A binder for this site on the HPr domain-containing protein from Paenibacillus faces a mixed surface: exposed hydrophobic side chains on helices, bordered by charged residues and loops with open backbone groups. The chemical problem is to cover the greasy part without stripping water from polar groups and leaving them unpaired.

The target sequence is: MRKESLTVRRQGFHVILAKQFTELAASFASEEIRVVWPARNIISDAKSILGVMALDVSAGDVLELTAEGPEEDRAVEALAALWSEHG

The starting antibody Fv is: VH: QVQLVESGGGVVRPGRSLRLSCAASGFRRSRITMNWVRQAPGKGLEWVAYISTSDGEKYYRDSVKGRFTISRDDSKNTLYLQMNSLRTEDTAVYYCARALPFEITPDEPAFSIYVWGLGTTVTVSS VL: DIVMTQSPLSLSVTPGEPASISCRSSQSLVLSAGYIGLDWYLQKPGHSPQLLIYLASDRHSGVPDRFSGSGSGTEYTLKISRVEAEDVGVYYCMQGTQLPLTFGQGTKLEIK

Backbone model:
């Protein structure tokens, strides 16, 4: 299992980012990928556009990205890169 | 975990009023809509009203407009439906529901209801 | 208002067999960015409705992969690859593209 913290710098998962993020996560078919909001004790499937949008995070919130599977490191690195550009 | 619990249903005569409440536990939202959806006995689902939590815009189905008022008390995290001038055709189970708009443009959102309450029964009969 | 029409209205299925439910809308549910404002719900006996499929084909969290949604334009289908006893209930399609939000009439699924 690979983990990475994601700090929300902007609006969080608005529809455009949510679509990009979940499509990228879904491209890692063998990985179980989750977005966790520890402060609210909420866990969402990173491949679910509704799941990530329903988190309703805002600037300053900290999320935890987790991936488990053969390509867990590549999955976290790719999603964290997307987040750093747009999140 | 989001949980919605309705209350305030009952048996009343036509022309009377009822106020439904919906307690939302464990969650406060800025981008969602809160909705009422009803189901008459033995019938299908019928959307009644919603309120946007971001801008407070309210919308009603035509048959309840002017009689029903949806509102929210943010300090109590509670949704209300004030139902005035009740008619027998308003008899139904009323569900509180949470929906998310999928907006790429403001003119063309898509709404999905992703959390449903337990329901509260309203019976309007003579 | 957008009229949603389901077929069949009642379906009796042997456990382990597939099931298919159709939904037709009076207008296209395809939005400008290609999103499709069509959801599927299951209401089990004595329970509130629950979301199964949103945006025509996306499975809600926790929904088994034997459920799938497809379609575009005005015609949509919910499929269950192998019906189980827990799938009994009434299935509704809903359009989310215009107010008022409107549902199909429902399809009652029973076990033979």
């Amino acid at each position: 299992m690979r983990k990475e913290s994601l700090t929300v710098r902007r609006q969080g998962f608005h529809v455009i980012l949510a679509k990009q993020f979940t499509e990228l996560a879904a491209s890692f078919a063998s990985e179980e990928i989750r977005v966790v909001w520890p402060a609210r004790n909420i866990i969402s499937d990173a491949k679910s556009i509704l799941g990530v949008m329903a988190l309703d995070v805002s600037a300053g919130d900290v999320l935890e990205l987790t991936a488990e599977g053969p390509e867990e490191d590549r999955a976290v690195e790719a999603l964290a890169a997307l987040w750093s550009e747009h999140g | 975990q989001v949980q919605l619990v309705e209350s305030g249903g009952g048996v009343v005569r036509p022309g009377r009023s009822l106020r439904l409440s919906c307690a939302a536990s464990g969650f406060r939202r800025s981008r969602i809509t809160m909705n009422w959806v009803r189901q008459a006995p033995g019938k299908g689902l019928e959307w009644v009203a919603y309120i946007s939590t971001s801008d407070g815009e309210k919308y009603y189905r035509d048959s309840v407009k002017g009689r029903f008022t949806i509102s929210r008390d943010d300090s109590k995290n509670t949704l209300y439906l004030q139902m005035n001038s009740l008619r027998t055709e308003d008899t139904a189970v009323y569900y509180c529901a949470r929906a998310l708009p999928f907006e790429i443009t403001p003119d063309e959102p898509a709404f999905s209801i992703y959390v449903w309450g337990l329901g509260t029964t309203v019976t309007v009969s003579s | 208002d957008i009229v949603m029409t389901q077929s069949p209205l009642s379906l009796s299925v042997t456990p382990g067999e597939p099931a298919s439910i159709s939904c037709r809308s009076s207008q296209s549910l395809v939005l400008s960015a290609g999103y499709i404002g069509l959801d599927w719900y299951l209401q089990k006996p004595g329970h509130s409705p629950q979301l199964l499929i949103y945006l025509a084909s996306d499975r809600h969290s926790g929904v088994p992969d034997r459920f799938s949604g497809s379609g575009s334009g005005t015609e949509y289908t919910l499929k269950i690859s192998r019906v189980e006893a827990e799938d009994v209930g009434v299935y509704y399609c809903m359009q989310g593209t215009q107010l008022p939000l409107t549902f199909g009439q429902g399809t009652k699924l029973e076990i033979k």

All structures and binding outcomes here are predictions from modeled interfaces, not measurements. The prefixes H: and L: mark the binder's heavy and light chains, target residues have no prefix, and numbering is sequential along each chain. Each variant is made from, and compared with, the best design so far, called the template.

In the starting model, H:Leu100, H:Phe102 and H:Tyr114 of CDR-H3 together cover the target's Leu50, Met53 and Ala54. CDR-H1 meets the loops at Gln11, His14 and Asp56, while the light chain reaches Lys19 and the stretch from Ser48 to Leu50.

Should the binder carry L:Tyr54His, its predicted affinity falls sharply. This framework tyrosine lies against Ile49 and Leu50 and hydrogen-bonds to their backbone and to Ser48. Histidine is shorter and plausibly cannot reach the same partners, though the variant yields no reliable bound structure to check.

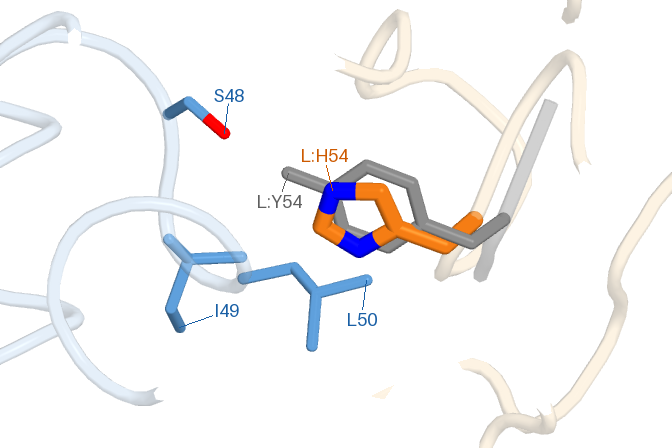
L:Tyr54His beside the target's Ser48, Ile49 and Leu50, with the old side chain in gray, the new one in orange and target residues in blue. Each close-up shows one of several predicted models, with close polar atoms joined by dashes; the text follows the consensus of the predictions, so the two can differ.

As far as predicted binding goes, L:Tyr54Gly is about neutral, and the template stays. Glycine gives up the hydrogen bonds and only grazes Leu50. H:Tyr114 also leaves Leu50, but H:Ser112 and L:Leu55 close in on it, and H:Leu100 gains Ala54. Removing the side chain seems to allow a compensating rearrangement that a histidine ring may obstruct.

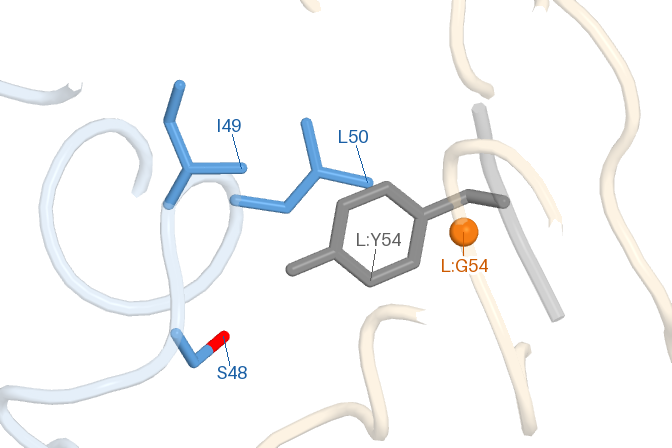
L:Tyr54Gly with the target's Ser48, Ile49 and Leu50.

The H:Arg31Ser variant is one to drop, predicted to bind far worse. In CDR-H1, the arginine hydrogen-bonds to the Gln11 backbone and rests against His14. With serine, the binder cannot be placed with confidence. A small polar side chain probably offers neither the reach nor the nonpolar surface to engage these loops.

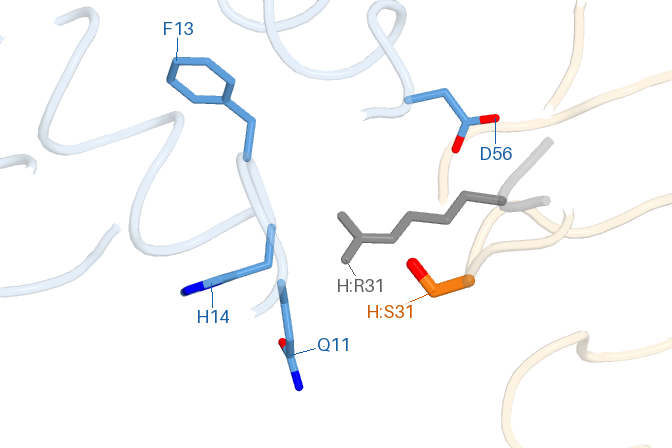
H:Arg31Ser with the target's Gln11, Phe13, His14 and Asp56.

If the binder takes L:Tyr35Ala, it is expected to bind less strongly. The CDR-L1 tyrosine leans on Lys19, whose long hydrocarbon stem suits a ring. Alanine's methyl group is likely too small to substitute, although the variant's bound geometry is uncertain.

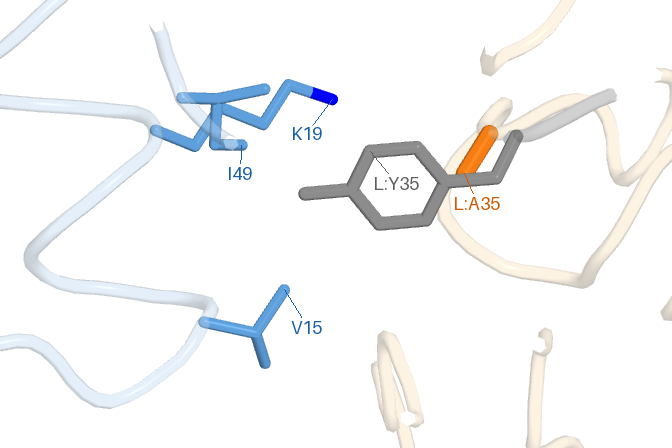
L:Tyr35Ala with the target's Val15, Lys19 and Ile49.

Predicted affinity after L:Tyr35Pro is reduced. Again the ring against Lys19 is removed, and no dependable complex emerges. Proline extends little from the backbone and may also restrict the loop's shape.

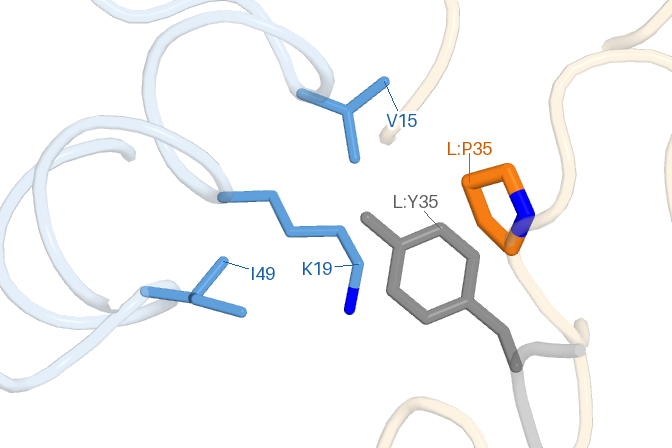
L:Tyr35Pro with the target's Val15, Lys19 and Ile49.

Should the binder carry L:Tyr35Phe, its computed affinity rises, and this variant becomes the template. The ring keeps Lys19 and adds Val15, which H:Phe102 now also touches. H:Arg31 loses its bond to Gln11, and L:Tyr54 its packing against Ile49. Removing the hydroxyl appears to suit the nonpolar surface at Val15 well enough to outweigh those losses.

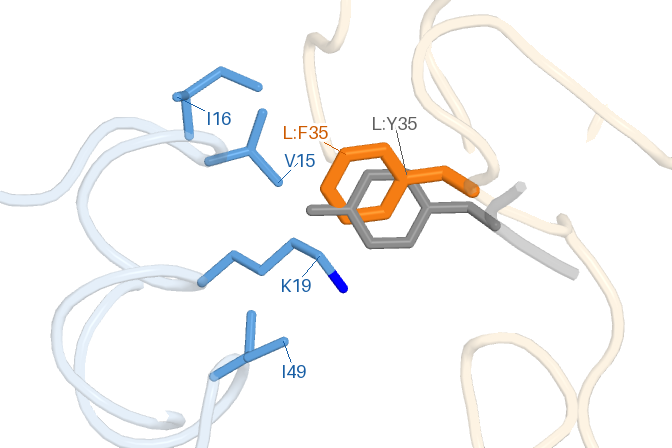
L:Tyr35Phe with the target's Val15, Ile16, Lys19 and Ile49.

For modeled binding, H:Ser30Asn is roughly neutral and is not carried forward. Like serine, asparagine at this CDR-H1 position sits against Asp56. It adds a hydrogen bond to Ser58, and H:Arg31 regains the Gln11 backbone. Such bonds may do little more than replace those made with water.

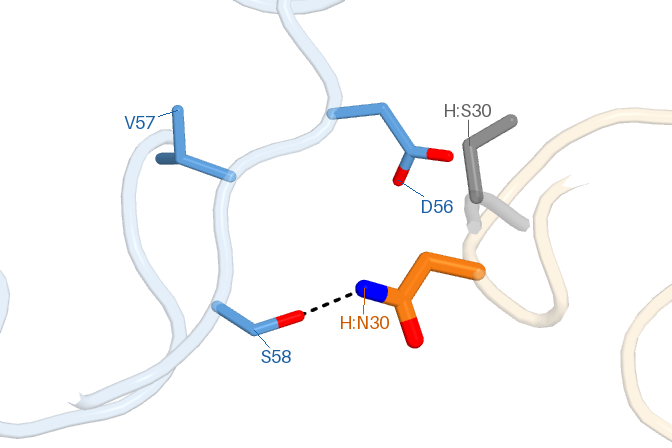
H:Ser30Asn, with the old binder laid onto the new pose, beside the target's Asp56, Val57 and Ser58.

The H:Tyr114Val variant is set aside, with far worse predicted binding. The tyrosine spans Leu50 and Ala54 on the hydrophobic patch. A short, branched valine presumably cannot cover that distance, but its model is too uncertain to show new contacts.

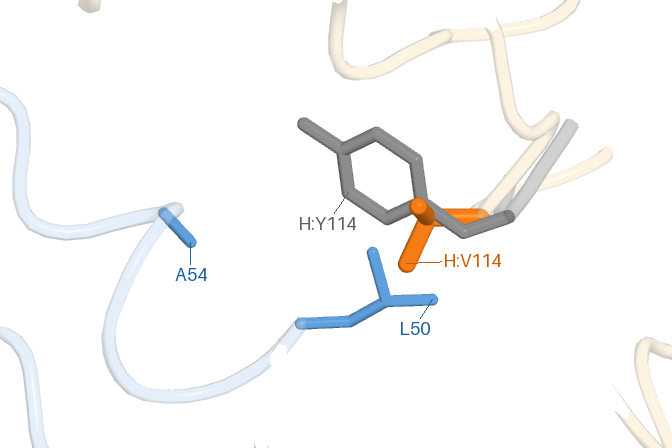
H:Tyr114Val with the target's Leu50 and Ala54.

If the binder takes L:Phe35Val, it is expected to bind about as strongly, so phenylalanine stays. Valine loses Lys19 and only brushes Val15, and H:Ser30 slips off Asp56, but H:Ile104 comes to rest on Val15. Help from this CDR-H3 residue may explain why valine is tolerated where alanine and proline fared poorly.

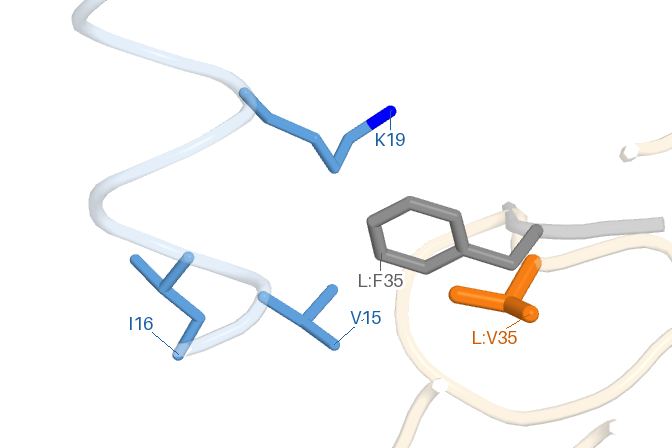
L:Phe35Val with the target's Val15, Ile16 and Lys19.

Predicted affinity after H:Pro109His is improved, and the mutation joins L:Tyr35Phe in the template. Neither residue at this CDR-H3 position makes a lasting target contact. Elsewhere, H:Arg29 hydrogen-bonds to the Ala54 backbone, H:Arg31 to the Val57 backbone, and L:Tyr54 recovers its packing with Ile49, while H:Ser30 loses Asp56. The benefit looks indirect, perhaps because replacing proline lets the loop settle differently.

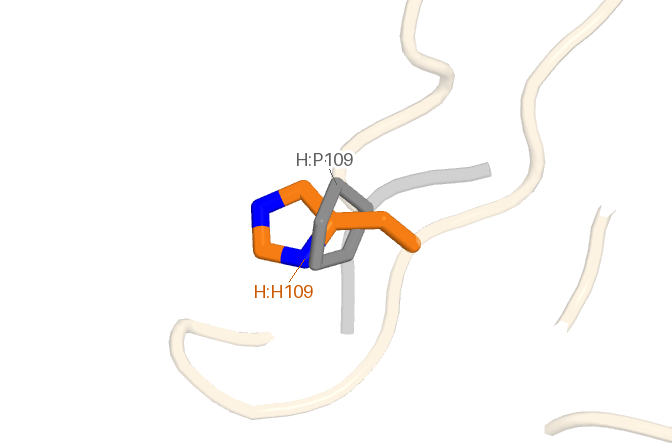
H:Pro109His, with no target residue close enough to be drawn.

Should the binder carry H:Phe102Leu, its modeled affinity falls. Phenylalanine bridges Val15, Leu50 and Met53, whereas leucine holds only Met53, and H:Arg31 also loses its bond to Val57. Hydrophobicity alone seems insufficient here, since the ring's breadth joins separate parts of the helical surface.

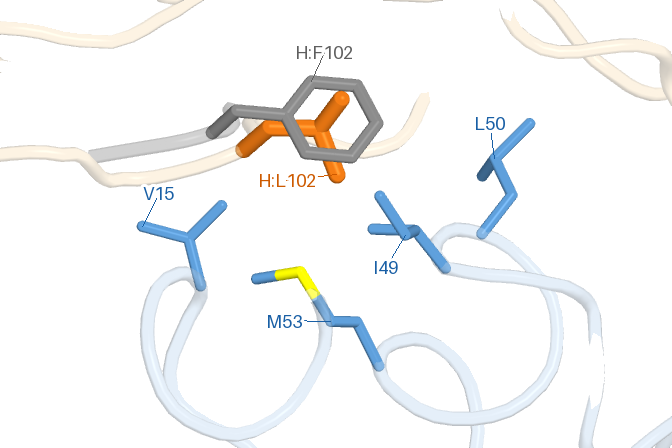
H:Phe102Leu with the target's Val15, Ile49, Leu50 and Met53.

The H:Pro101Asp variant is a keeper, predicted to bind better, and becomes the template. Both residues at this CDR-H3 position make only glancing contact with Met53, while H:Arg31 switches a backbone hydrogen bond from Val57 to Phe13. The direct contacts do not explain the gain. Aspartate may favor a useful loop shape between H:Leu100 and H:Phe102.

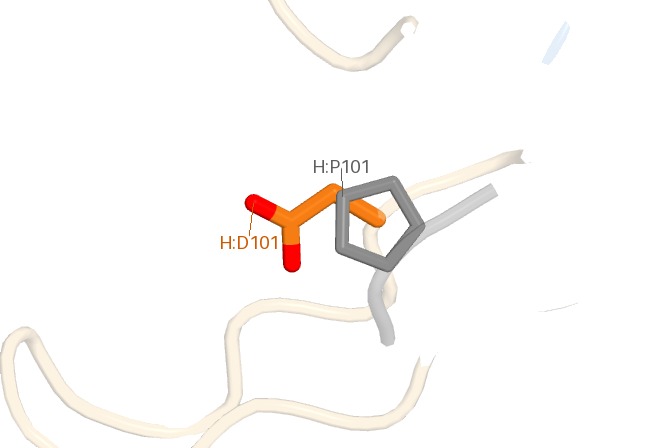
H:Pro101Asp, with no target residue near enough to appear.

If the binder takes L:Tyr54Phe, it is expected to bind less strongly. The ring lies against Ile49 and Leu50, but without the hydroxyl it cannot hydrogen-bond to their backbone. Taken with histidine and glycine, this suggests that a ring here pays off only if it also satisfies the backbone groups it covers.

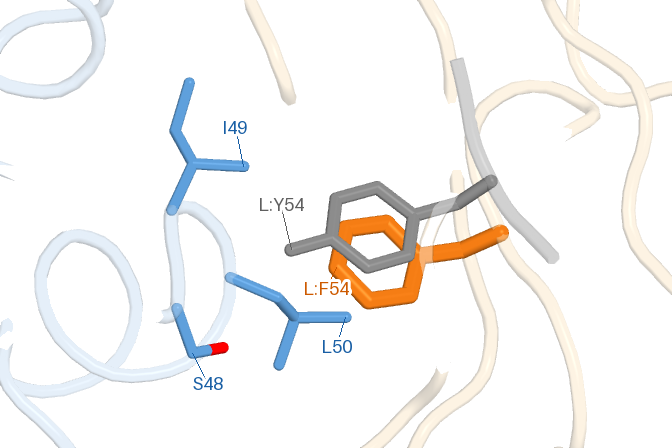
L:Tyr54Phe with the target's Ser48, Ile49 and Leu50.

Computed affinity after H:Arg31Val is essentially unchanged, and arginine stays. In this template, arginine bonds to the backbone of Gln11 and Phe13 and forms a salt bridge with Asp56. Valine simply sits against Asp56, while new backbone hydrogen bonds link H:Arg29 to Asp56 and L:Ala33 to Lys19. These contacts may compensate in a way serine could not, although serine was tried on a different template.

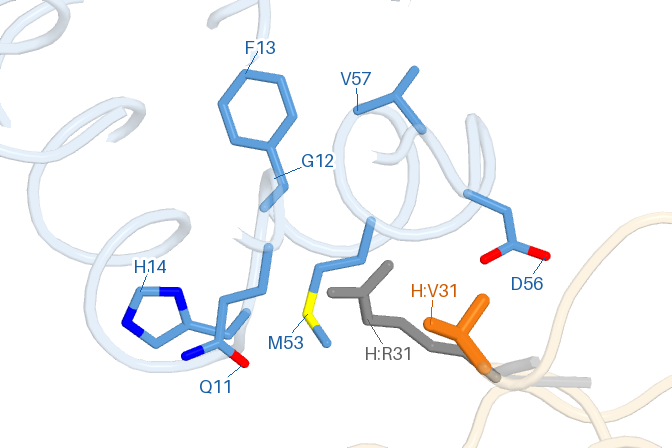
H:Arg31Val with target residues including Gln11, Phe13, His14 and Asp56.

Should the binder carry H:Asp101Trp, its predicted affinity falls. For all its size, tryptophan only skims Met53, as aspartate does, and H:Phe102 loses Leu50. The added bulk probably disturbs its neighbor without supplying useful packing of its own.

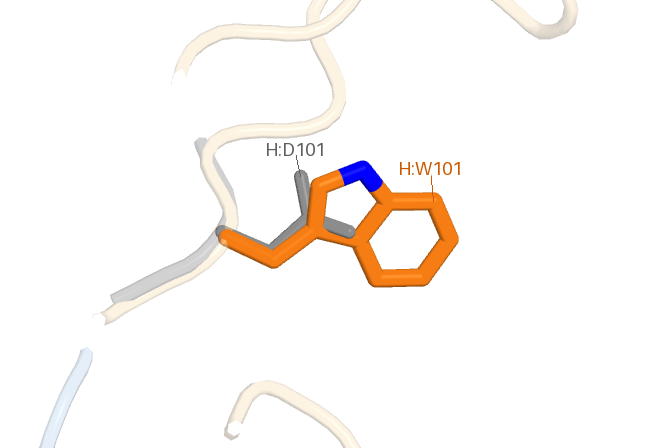
H:Asp101Trp, with no target residue close enough to be shown.

The best design overall is L:Tyr35Phe/H:Pro109His/H:Pro101Asp, predicted to bind far better than the start, with a confidently modeled interface.

Its sequence is: VH: QVQLVESGGGVVRPGRSLRLSCAASGFRRSRITMNWVRQAPGKGLEWVAYISTSDGEKYYRDSVKGRFTISRDDSKNTLYLQMNSLRTEDTAVYYCARALDFEITPDEHAFSIYVWGLGTTVTVSS VL: DIVMTQSPLSLSVTPGEPASISCRSSQSLVLSAGFIGLDWYLQKPGHSPQLLIYLASDRHSGVPDRFSGSGSGTEYTLKISRVEAEDVGVYYCMQGTQLPLTFGQGTKLEIK

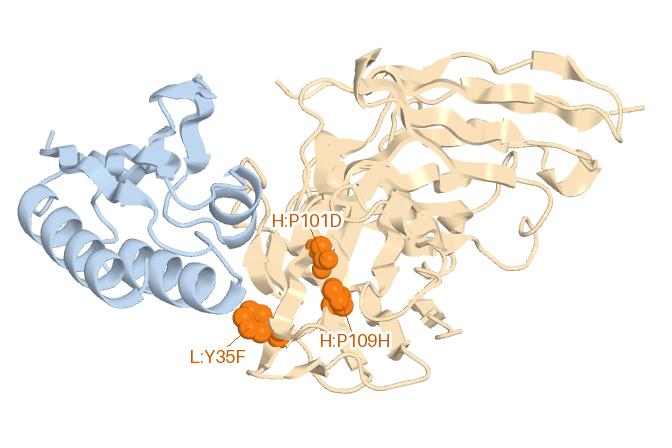
The whole final complex, with the target in pale blue, the binder in pale orange and the side chains of L:Phe35, H:Asp101 and H:His109 as orange spheres.

The predictions favor broad hydrophobic cover over the target's Val15, Ile49, Leu50, Met53 and Ala54. H:Leu100 and the aromatic rings of H:Phe102 and H:Tyr114 provide it, and the smaller aliphatic replacements tried for those rings are disfavored. At L:35, facing Val15 and Lys19, phenylalanine is preferred to tyrosine and valine does about as well as phenylalanine, while alanine and proline are best avoided.

At the polar border, the models favor keeping L:Tyr54 with its hydroxyl on the backbone of Ile49 and Leu50. Glycine is tolerated there, but histidine and phenylalanine are not. H:31 can be an arginine bonding to the target's loops or, in the final background, a valine against Asp56, whereas serine is a risk. An extra hydrogen bond from H:30 brings no predicted gain. Within CDR-H3, the predictions prefer H:Asp101 and H:His109 to proline despite little or no direct contact, and they argue against tryptophan at H:101, next to the ring that bridges the target's helices.